Engineer: How does an antibody grip a surface where acidic side chains crowd around exposed hydrophobic ones? The charges need polar partners, while the greasy patches need a close fit. That is the problem at this site on an archaeal rubredoxin-like domain-containing protein.

The target sequence is: MIECVICGWEGEEKDLIMVPTCPDCTTGHLKLFRMIFRKDGTLECPKCSWRGPKEDAVWEPECPKCGSPYLREKQVQK

The starting antibody Fv is: VH: QVQLVQSGAEVKKPGSSVKVSCKASGGSFRNYLFSWVRQAPGQGLEWMGGILAADGTINYAQKFQGRVTITADESTSTAYMELSSLRSEDTAVYYCARGQGYRTTFVFWGQGTLVTVSS VL: DIQMTQSPSSLSASVGDRVTITCRASQSVLLYLNWYQQKPGKAPKLLIYASSQLVSGVPSRFSGSGSGTDFTLTISSLQPEDFATYYCQQSRNTPATFGQGTKVEIK

Predicted complex (target, then binder):
């Protein structure tokens, strides 16, 4: 069971959405920047001008309801 | 286009050390995880460890802890792996691989470096 | 460490066959599951990442599915160039871990 700590959405792993994030900006804990999908099928970072193919981005799960990356596994005990 | 070029094949004696280099070109270096993955003849793939130069994070698989040293030189965009106390079972092809940023999804691979350990 | 187990270890198939390879993780890897193809003497080549995302240039006959602990790679119509060994690999946790491989042979 997965919980979004921002909006309270609960669901299963299969319900998560994987989205691309900028590899140059996501070092450390900052991974919230939405990528620009270019017409030629490549991605662009709106913050740092990184560009590349989708497979060269960092793909991370997001809440399907609110788009937040702040997810946790819900504990059965406690 | 990103390319990873490794140093050449080596023949080593048991008890010695080997250091393999991996030079990256055609892309950013510091914000990408560079990992080492080995493959013994006829066997599967085994991750040894990786380095993220941007924050200095180094992780080793527990099996290799104490024998492997992974380093990076940002000025030359080169990652290194040194394996000490070599044994015959360390005979393998050693690959470097570059992740999706800090993740271990390996989009780019070096050509491999054969290390043969024999007396 | 997360253990990855592939099934089958090898298979024989004819050109045009549908091929299915499964991968099981010892604990959840969410969607952090990759598939690689390796031909003899060559480095592995990434086919699929994030469980189902196809790398640019990989033929559409390759597809991936699954989440959590159970994942599948499917080749919808096997071609002669698909004769290779296939590996799954989780990218959720350190250390990265690979399945033992599935060798696909032409019957």
């Amino acid at each position: 069971m997965i919980e979004c700590v921002i909006c309270g959405w609960e669901g299963e792993e299969k319900d998560l959405i994987m989205v691309p994030t900028c590899p140059d900006c996501t070092t450390g804990h900052l991974k919230l920047f939405r990528m620009i999908f270019r017409k030629d099928g490549t991605l662009e970072c709106p913050k740092c001008s990184w560009r590349g193919p989708k497979e060269d981005a960092v793909w991370e799960p997001e809440c399907p309801k609110c788009g937040s990356p702040y997810l946790r596994e819900k504990q059965v005990q406690k | 286009q990103v390319q990873l070029v490794q140093s050449g094949a080596e023949v080593k004696k048991p008890g010695s050390s080997v250091k393999v280099s991996c030079k990256a070109s055609g892309g950013s270096f510091r914000n990408y995880l560079f990992s080492w993955v080995r493959q013994a003849p006829g066997q599967g793939l085994e991750w040894m460890g990786g380095i993220l130069a941007a924050d200095g994070t180094i992780n080793y698989a527990q099996k290799f802890q104490g024998r492997v040293t992974i380093t990076a030189d940002e000025s030359t965009s080169t990652a290194y792996m040194e394996l000490s106390s070599l044994r015959s079972e360390d005979t393998a092809v050693y690959y470097c691989a570059r992740g999706q940023g800090y993740r271990t999804t390996f989009v780019f691979w070096g050509q491999g470096t054969l290390v043969t350990v024999s007396s | 460490d997360i253990q990855m187990t592939q099934s089958p270890s090898s298979l024989s198939a004819s050109v045009g066959d549908r091929v299915t390879i499964t991968c099981r993780a010892s604990q959840s890897v969410l969607l952090y599951l990759n598939w690689y193809q390796q031909k003899p003497g060559k480095a592995p080549k990434l086919l699929i990442y994030a469980s189902s995302q196809l790398v640019s240039g990989v033929p559409s006959r390759f597809s991936g599915s699954g989440s959590g602990t159970d994942f599948t790679l499917t080749i919808s119509s096997l071609q002669p160039e698909d004769f290779a060994t296939y590996y799954c690999q989780q990218s959720r946790n350190t250390p990265a871990t690979f399945g033992q491989g599935t060798k696909v042979e032409i019957k």

Analyst: All structures and outcomes here are model predictions, untested by experiment. HC and LC mark the antibody's heavy and light chains, each numbered sequentially. Every variant is made from, and compared with, the best design so far.

Engineer: What happens with LC L31Y/S56G, in CDR-L1 and CDR-L2?

Analyst: It scores far below the starting design. Originally, LC L31 rests against target L16 and M18, and LC S56 hydrogen-bonds to target E55 through both backbone and side chain. The model cannot place the variant reliably, so its contacts are unknown and neither substitution can be singled out.

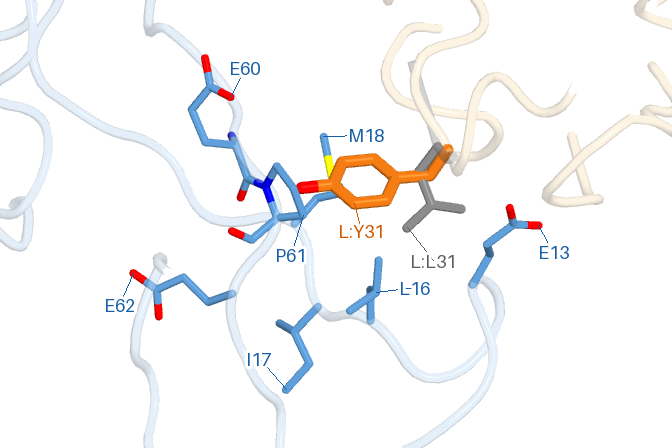
LC L31Y, overlaid on the starting pose near target L16 and M18, with the old side chain gray, the new one orange and target residues blue. These views use one predicted model apiece and draw its polar contacts as dashes; a bond that most other predictions lack is treated as absent in the text.

Engineer: And LC Y49F/Q53E, in the framework and CDR-L2?

Analyst: The pair comes out ahead in the prediction and is carried forward. Without its hydroxyl, LC position 49 loses a hydrogen bond to the target E55 backbone, but the ring still meets target E55 and W59 and adds K54. LC E53 stays against target W59 and forms a salt bridge with K54. Elsewhere, HC N31 loses contact with target D24. The new charge pair plausibly helps, though neither substitution is tested alone.

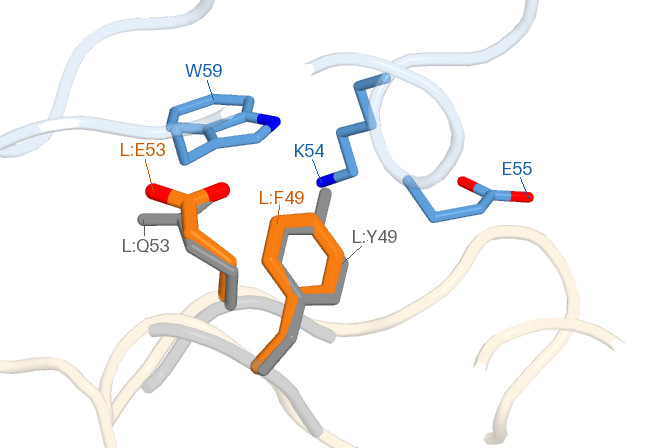
LC Y49F/Q53E beside target K54, E55 and W59.

Engineer: What about LC Y32L, in CDR-L1?

Analyst: It is predicted to be advantageous and joins the best design so far. Tyrosine touches target M18, E60 and P61 and hydrogen-bonds to E60. Leucine keeps only P61, but nearby LC L30 now reaches target L16 and P61. The smaller side chain may let the loop settle onto this hydrophobic patch.

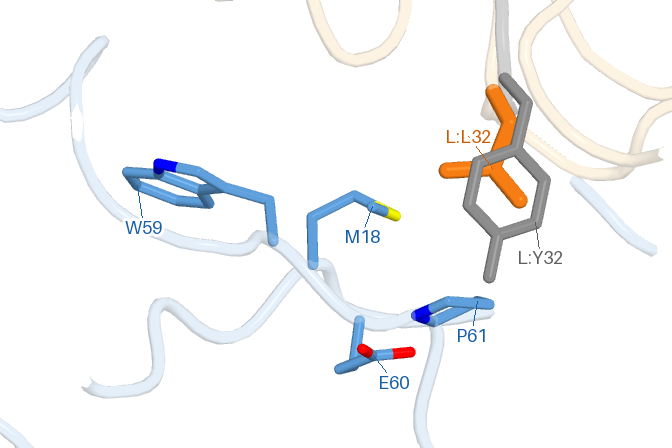
LC Y32L with target M18, E60 and P61.

Engineer: How does HC Y102I fare, in CDR-H3?

Analyst: It is inferior by the score, so tyrosine stays. The ring lies against target V58 and E60 and hydrogen-bonds to E60, whereas isoleucine only grazes V58. A shorter side chain that branches near the backbone seems poorly shaped to reach this surface.

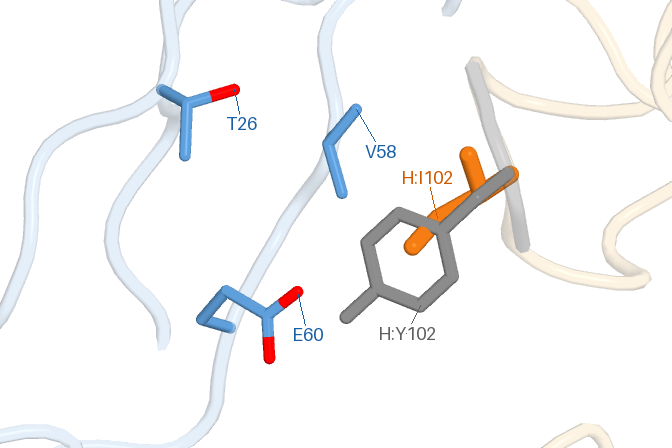
HC Y102I near target V58 and E60.

Engineer: And HC Y32H, in CDR-H1?

Analyst: It is predicted to be tolerated, scoring about level, and is not adopted. Histidine keeps tyrosine's contact with target P23 but loses the hydrogen bond to W50, while HC Q100 gains one to the target A57 backbone. A ring against the proline may be the main requirement.

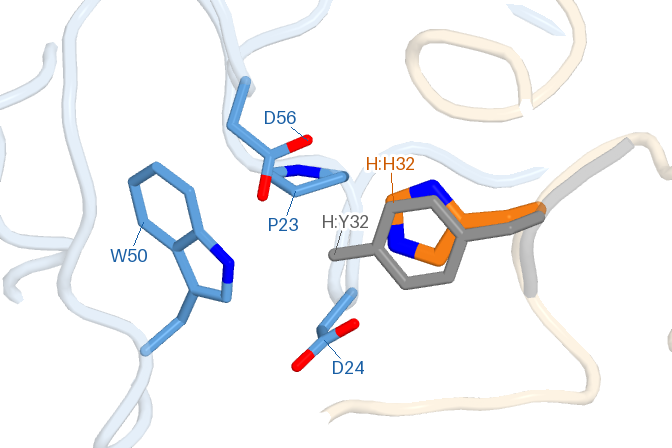
HC Y32H beside target P23 and W50.

Engineer: What does HC R103M do in CDR-H3?

Analyst: That variant is less likely to bind, by the model, and is dropped. Arginine's salt bridge with target E60 gives way to methionine's contact with V58. The nonpolar contact apparently cannot make up for the lost charge pairing.

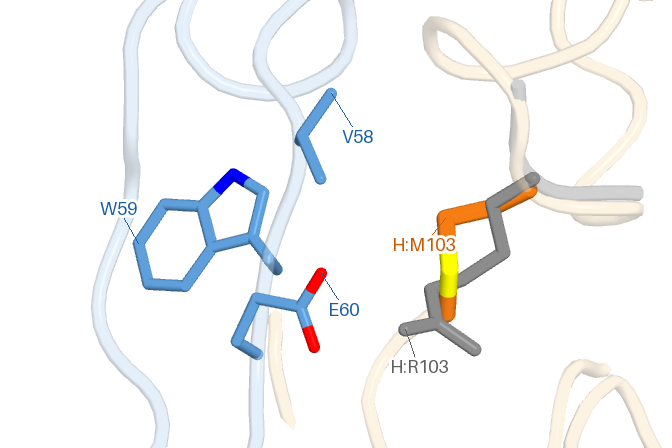
HC R103M with target V58 and E60.

Engineer: What about LC S28I/L31I, both in CDR-L1?

Analyst: They score far below the best design so far. LC position 28 trades its hydrogen bond to target E13 for nonpolar contact with E13 and E73, a poor chemical match for carboxylates. LC position 31 keeps target M18 but loses L16. Some contacts appear elsewhere, while LC E53 leaves target W59. Either substitution could be responsible.

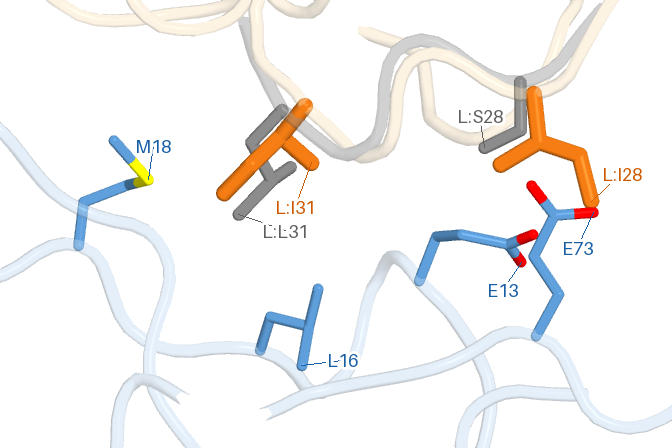
LC S28I/L31I among target E13, L16, M18 and E73.

Engineer: And LC L31P?

Analyst: It is predicted to be severely damaging. Proline touches target M18 but lacks leucine's reach to L16, and framework residue LC S67 loses its hydrogen bond to the target K14 backbone. Incomplete cover of the patch may contribute, as may proline's constraint on the loop.

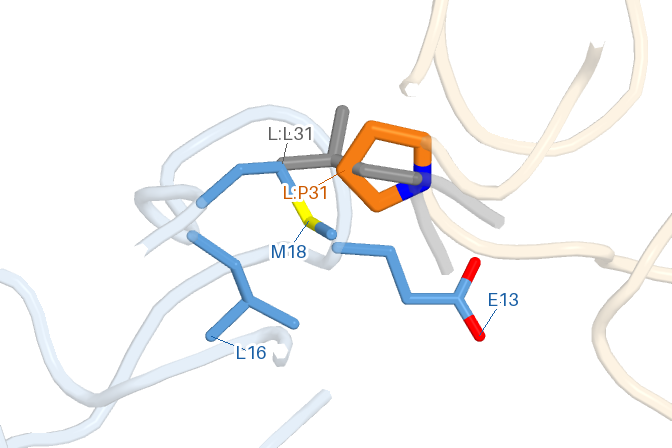
LC L31P near target L16 and M18.

Engineer: How about HC Y32V?

Analyst: It comes out far behind in the prediction. Tyrosine's contacts with target P23 and W50 vanish, and valine finds no lasting partner. HC R98 also loses its salt bridge with target D56, suggesting that the ring helps hold neighboring contacts in place.

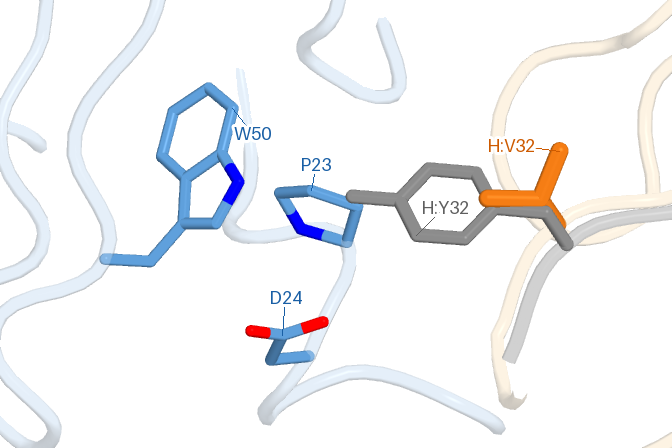
HC Y32V with target P23 and W50.

Engineer: What comes of HC G101R/Y102L, in CDR-H3?

Analyst: The pair scores about level with the best design so far and is not kept. Arginine, like glycine, only brushes target P23 and V58. Leucine holds target V58 but gives up E60, and HC Q100 shifts its packing from target E55 and A57 to V58. Contact around V58 may offset the loss, but the substitutions' effects cannot be separated.

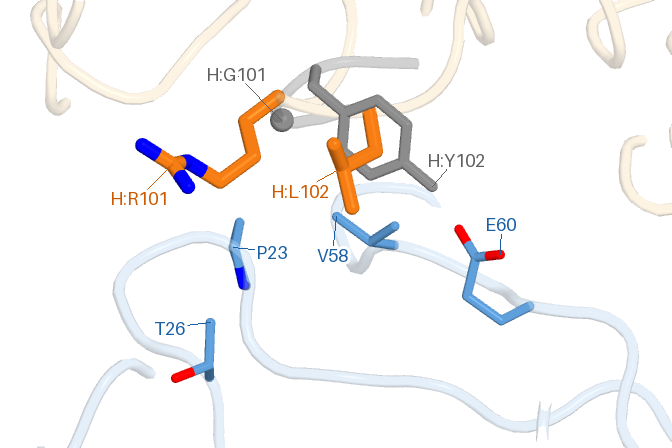
HC G101R/Y102L near target P23, V58 and E60.

Engineer: And HC Y32E?

Analyst: By the model, this variant is much less likely to bind. Glutamate holds neither target P23 nor W50 and makes no stable replacement contact. The salt bridge from HC R98 to target D56 again disappears, and HC Q100 no longer rests against target E55. Charge repulsion is possible, but neutral valine also fares badly, which points to the missing ring.

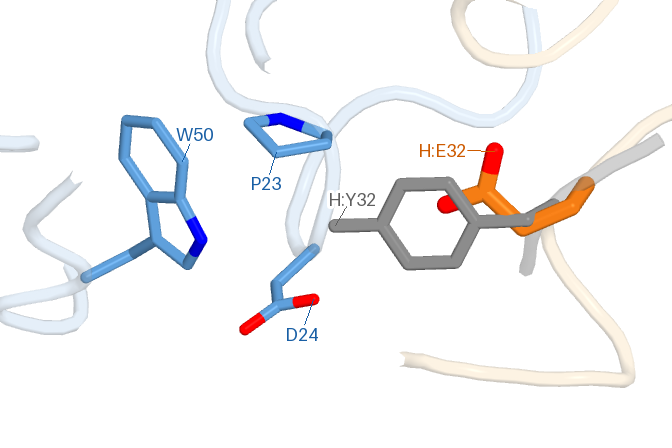
HC Y32E beside target P23, D24 and W50.

Engineer: What does LC L31Y do alone?

Analyst: It scores below the best design so far, so leucine remains. Tyrosine keeps target M18, touches K14 and hydrogen-bonds to its backbone. However, both LC positions 30 and 31 lose target L16, and LC S67 loses its own bond to that backbone. Isoleucine and proline also miss target L16, so leucine's fit across L16 and M18 looks important.

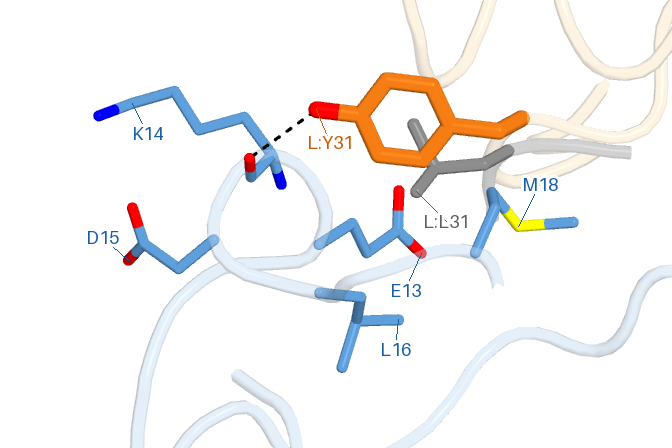
LC L31Y with target K14, L16 and M18.

Engineer: How does HC Y102T compare?

Analyst: It falls behind in the prediction. Threonine merely skims target V58, and tyrosine's contacts with E60 are gone. Threonine has a hydroxyl too, but probably holds it too close to the backbone to reach the carboxylate.

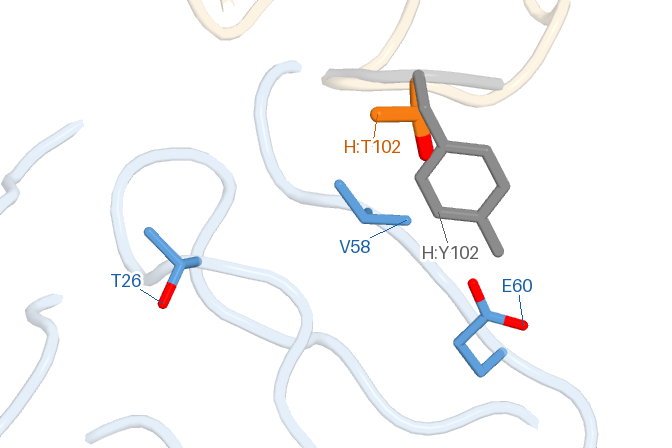
HC Y102T beside target V58 and E60.

Engineer: What about LC S28N?

Analyst: The score is essentially unchanged, and serine stays. Serine hydrogen-bonds to target E13, while asparagine touches and bonds to both E13 and E73. The added contacts bring no evident benefit, perhaps because water already serves these acids well.

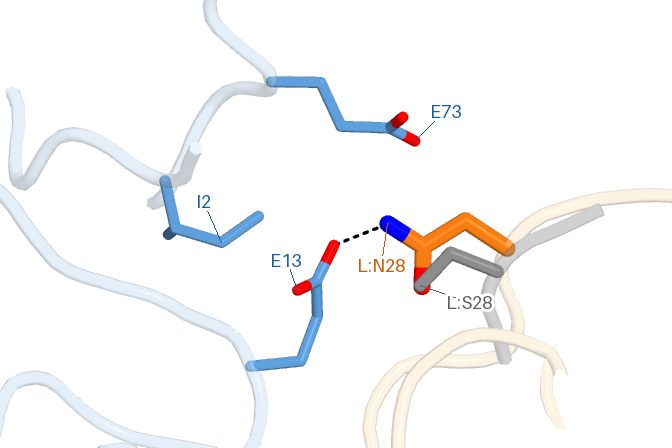
LC S28N near target E13 and E73.

Engineer: And LC S56P, in CDR-L2?

Analyst: It is predicted to be damaging and is set aside. Proline leans against target K54 and E55, but has neither serine's hydroxyl nor its backbone NH, and the hydrogen bonds to E55 disappear. LC V55 also loses contact with that glutamate. The missing donors are the likely cost.

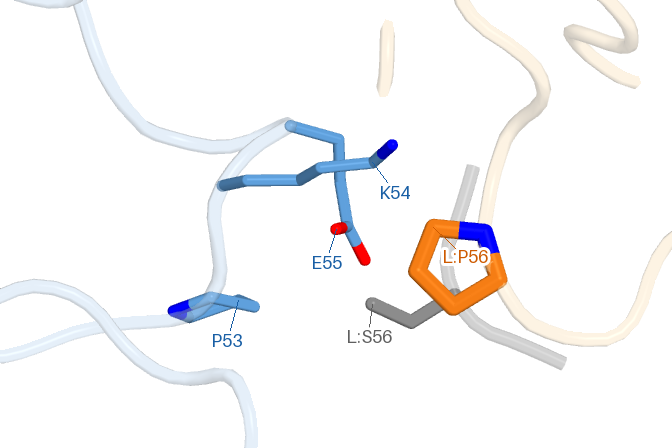
LC S56P with target K54 and E55.

Engineer: What happens with HC Y102H?

Analyst: The model predicts it is tolerated, with no clear gain, so tyrosine is retained. Histidine loses the packing against target V58 and E60 but still hydrogen-bonds to E60. Taken with the leucine-containing pair, this suggests that either that bond or firm contact with V58 can suffice. Isoleucine and threonine offer neither.

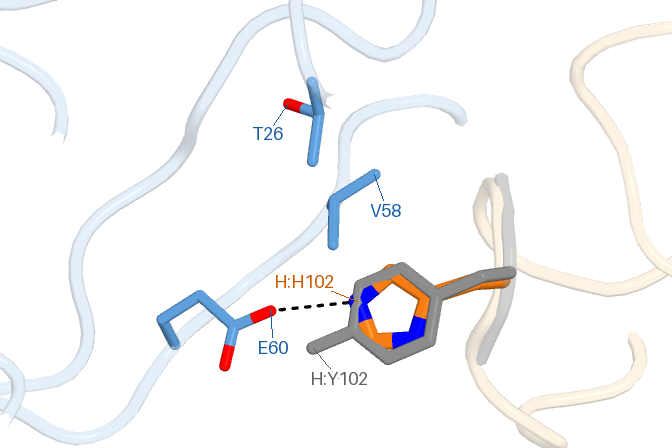
HC Y102H near target V58 and E60.

Engineer: And HC S28R, in CDR-H1?

Analyst: It is superior by the score and is kept. Serine hardly reaches target D24. Arginine forms a salt bridge with it, lies along target D24 and W50, and hydrogen-bonds to S49. Its length and positive charge appear to engage a patch that serine leaves mostly unused.

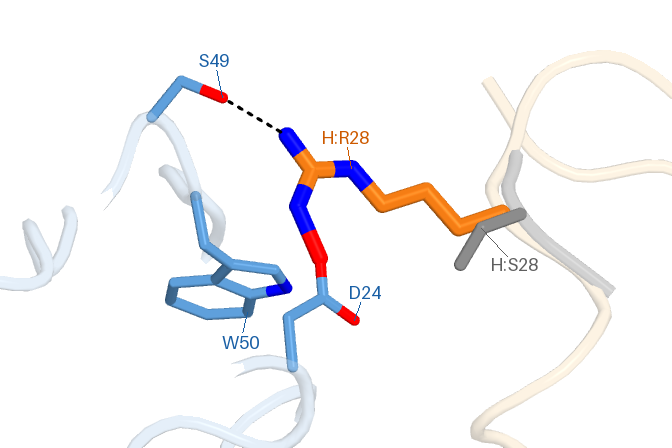
HC S28R with target D24, S49 and W50.

Engineer: Which design is best overall?

Analyst: The one carrying HC S28R and LC Y32L/Y49F/Q53E. It scores far above the start, and its interface is predicted with confidence.

Its sequence is: VH: QVQLVQSGAEVKKPGSSVKVSCKASGGRFRNYLFSWVRQAPGQGLEWMGGILAADGTINYAQKFQGRVTITADESTSTAYMELSSLRSEDTAVYYCARGQGYRTTFVFWGQGTLVTVSS VL: DIQMTQSPSSLSASVGDRVTITCRASQSVLLLLNWYQQKPGKAPKLLIFASSELVSGVPSRFSGSGSGTDFTLTISSLQPEDFATYYCQQSRNTPATFGQGTKVEIK

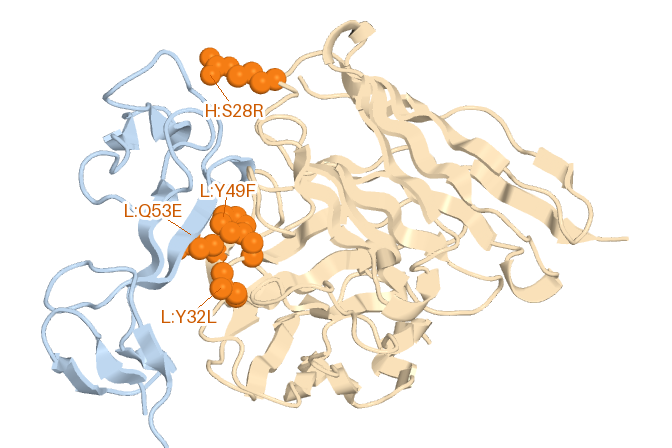
The final complex, with the target pale blue, the antibody pale orange and side chains that differ from the start as orange spheres.

Engineer: So what does this target want from a binder?

Analyst: The predictions favor complementary charges: arginines at HC 28 and 103 for target D24 and E60, and glutamate at LC 53 for target K54, together with phenylalanine at LC 49. HC R98 and LC R92 also pair with target D56 and E73, though neither is varied.

For the hydrophobic patch of target L16, M18 and P61, they favor leucines at LC 31 and 32, alongside LC L30. Tyrosine or histidine suits HC 32, against target P23, and HC 102, within reach of target E60. Hydrogen-bond donors suit LC 28 and 56, facing target E13 and E55.

The predictions disfavor removing the ring at HC 32 or the charge at HC 103, replacing leucine at LC 31, putting isoleucine or threonine at HC 102, and placing proline at LC 56.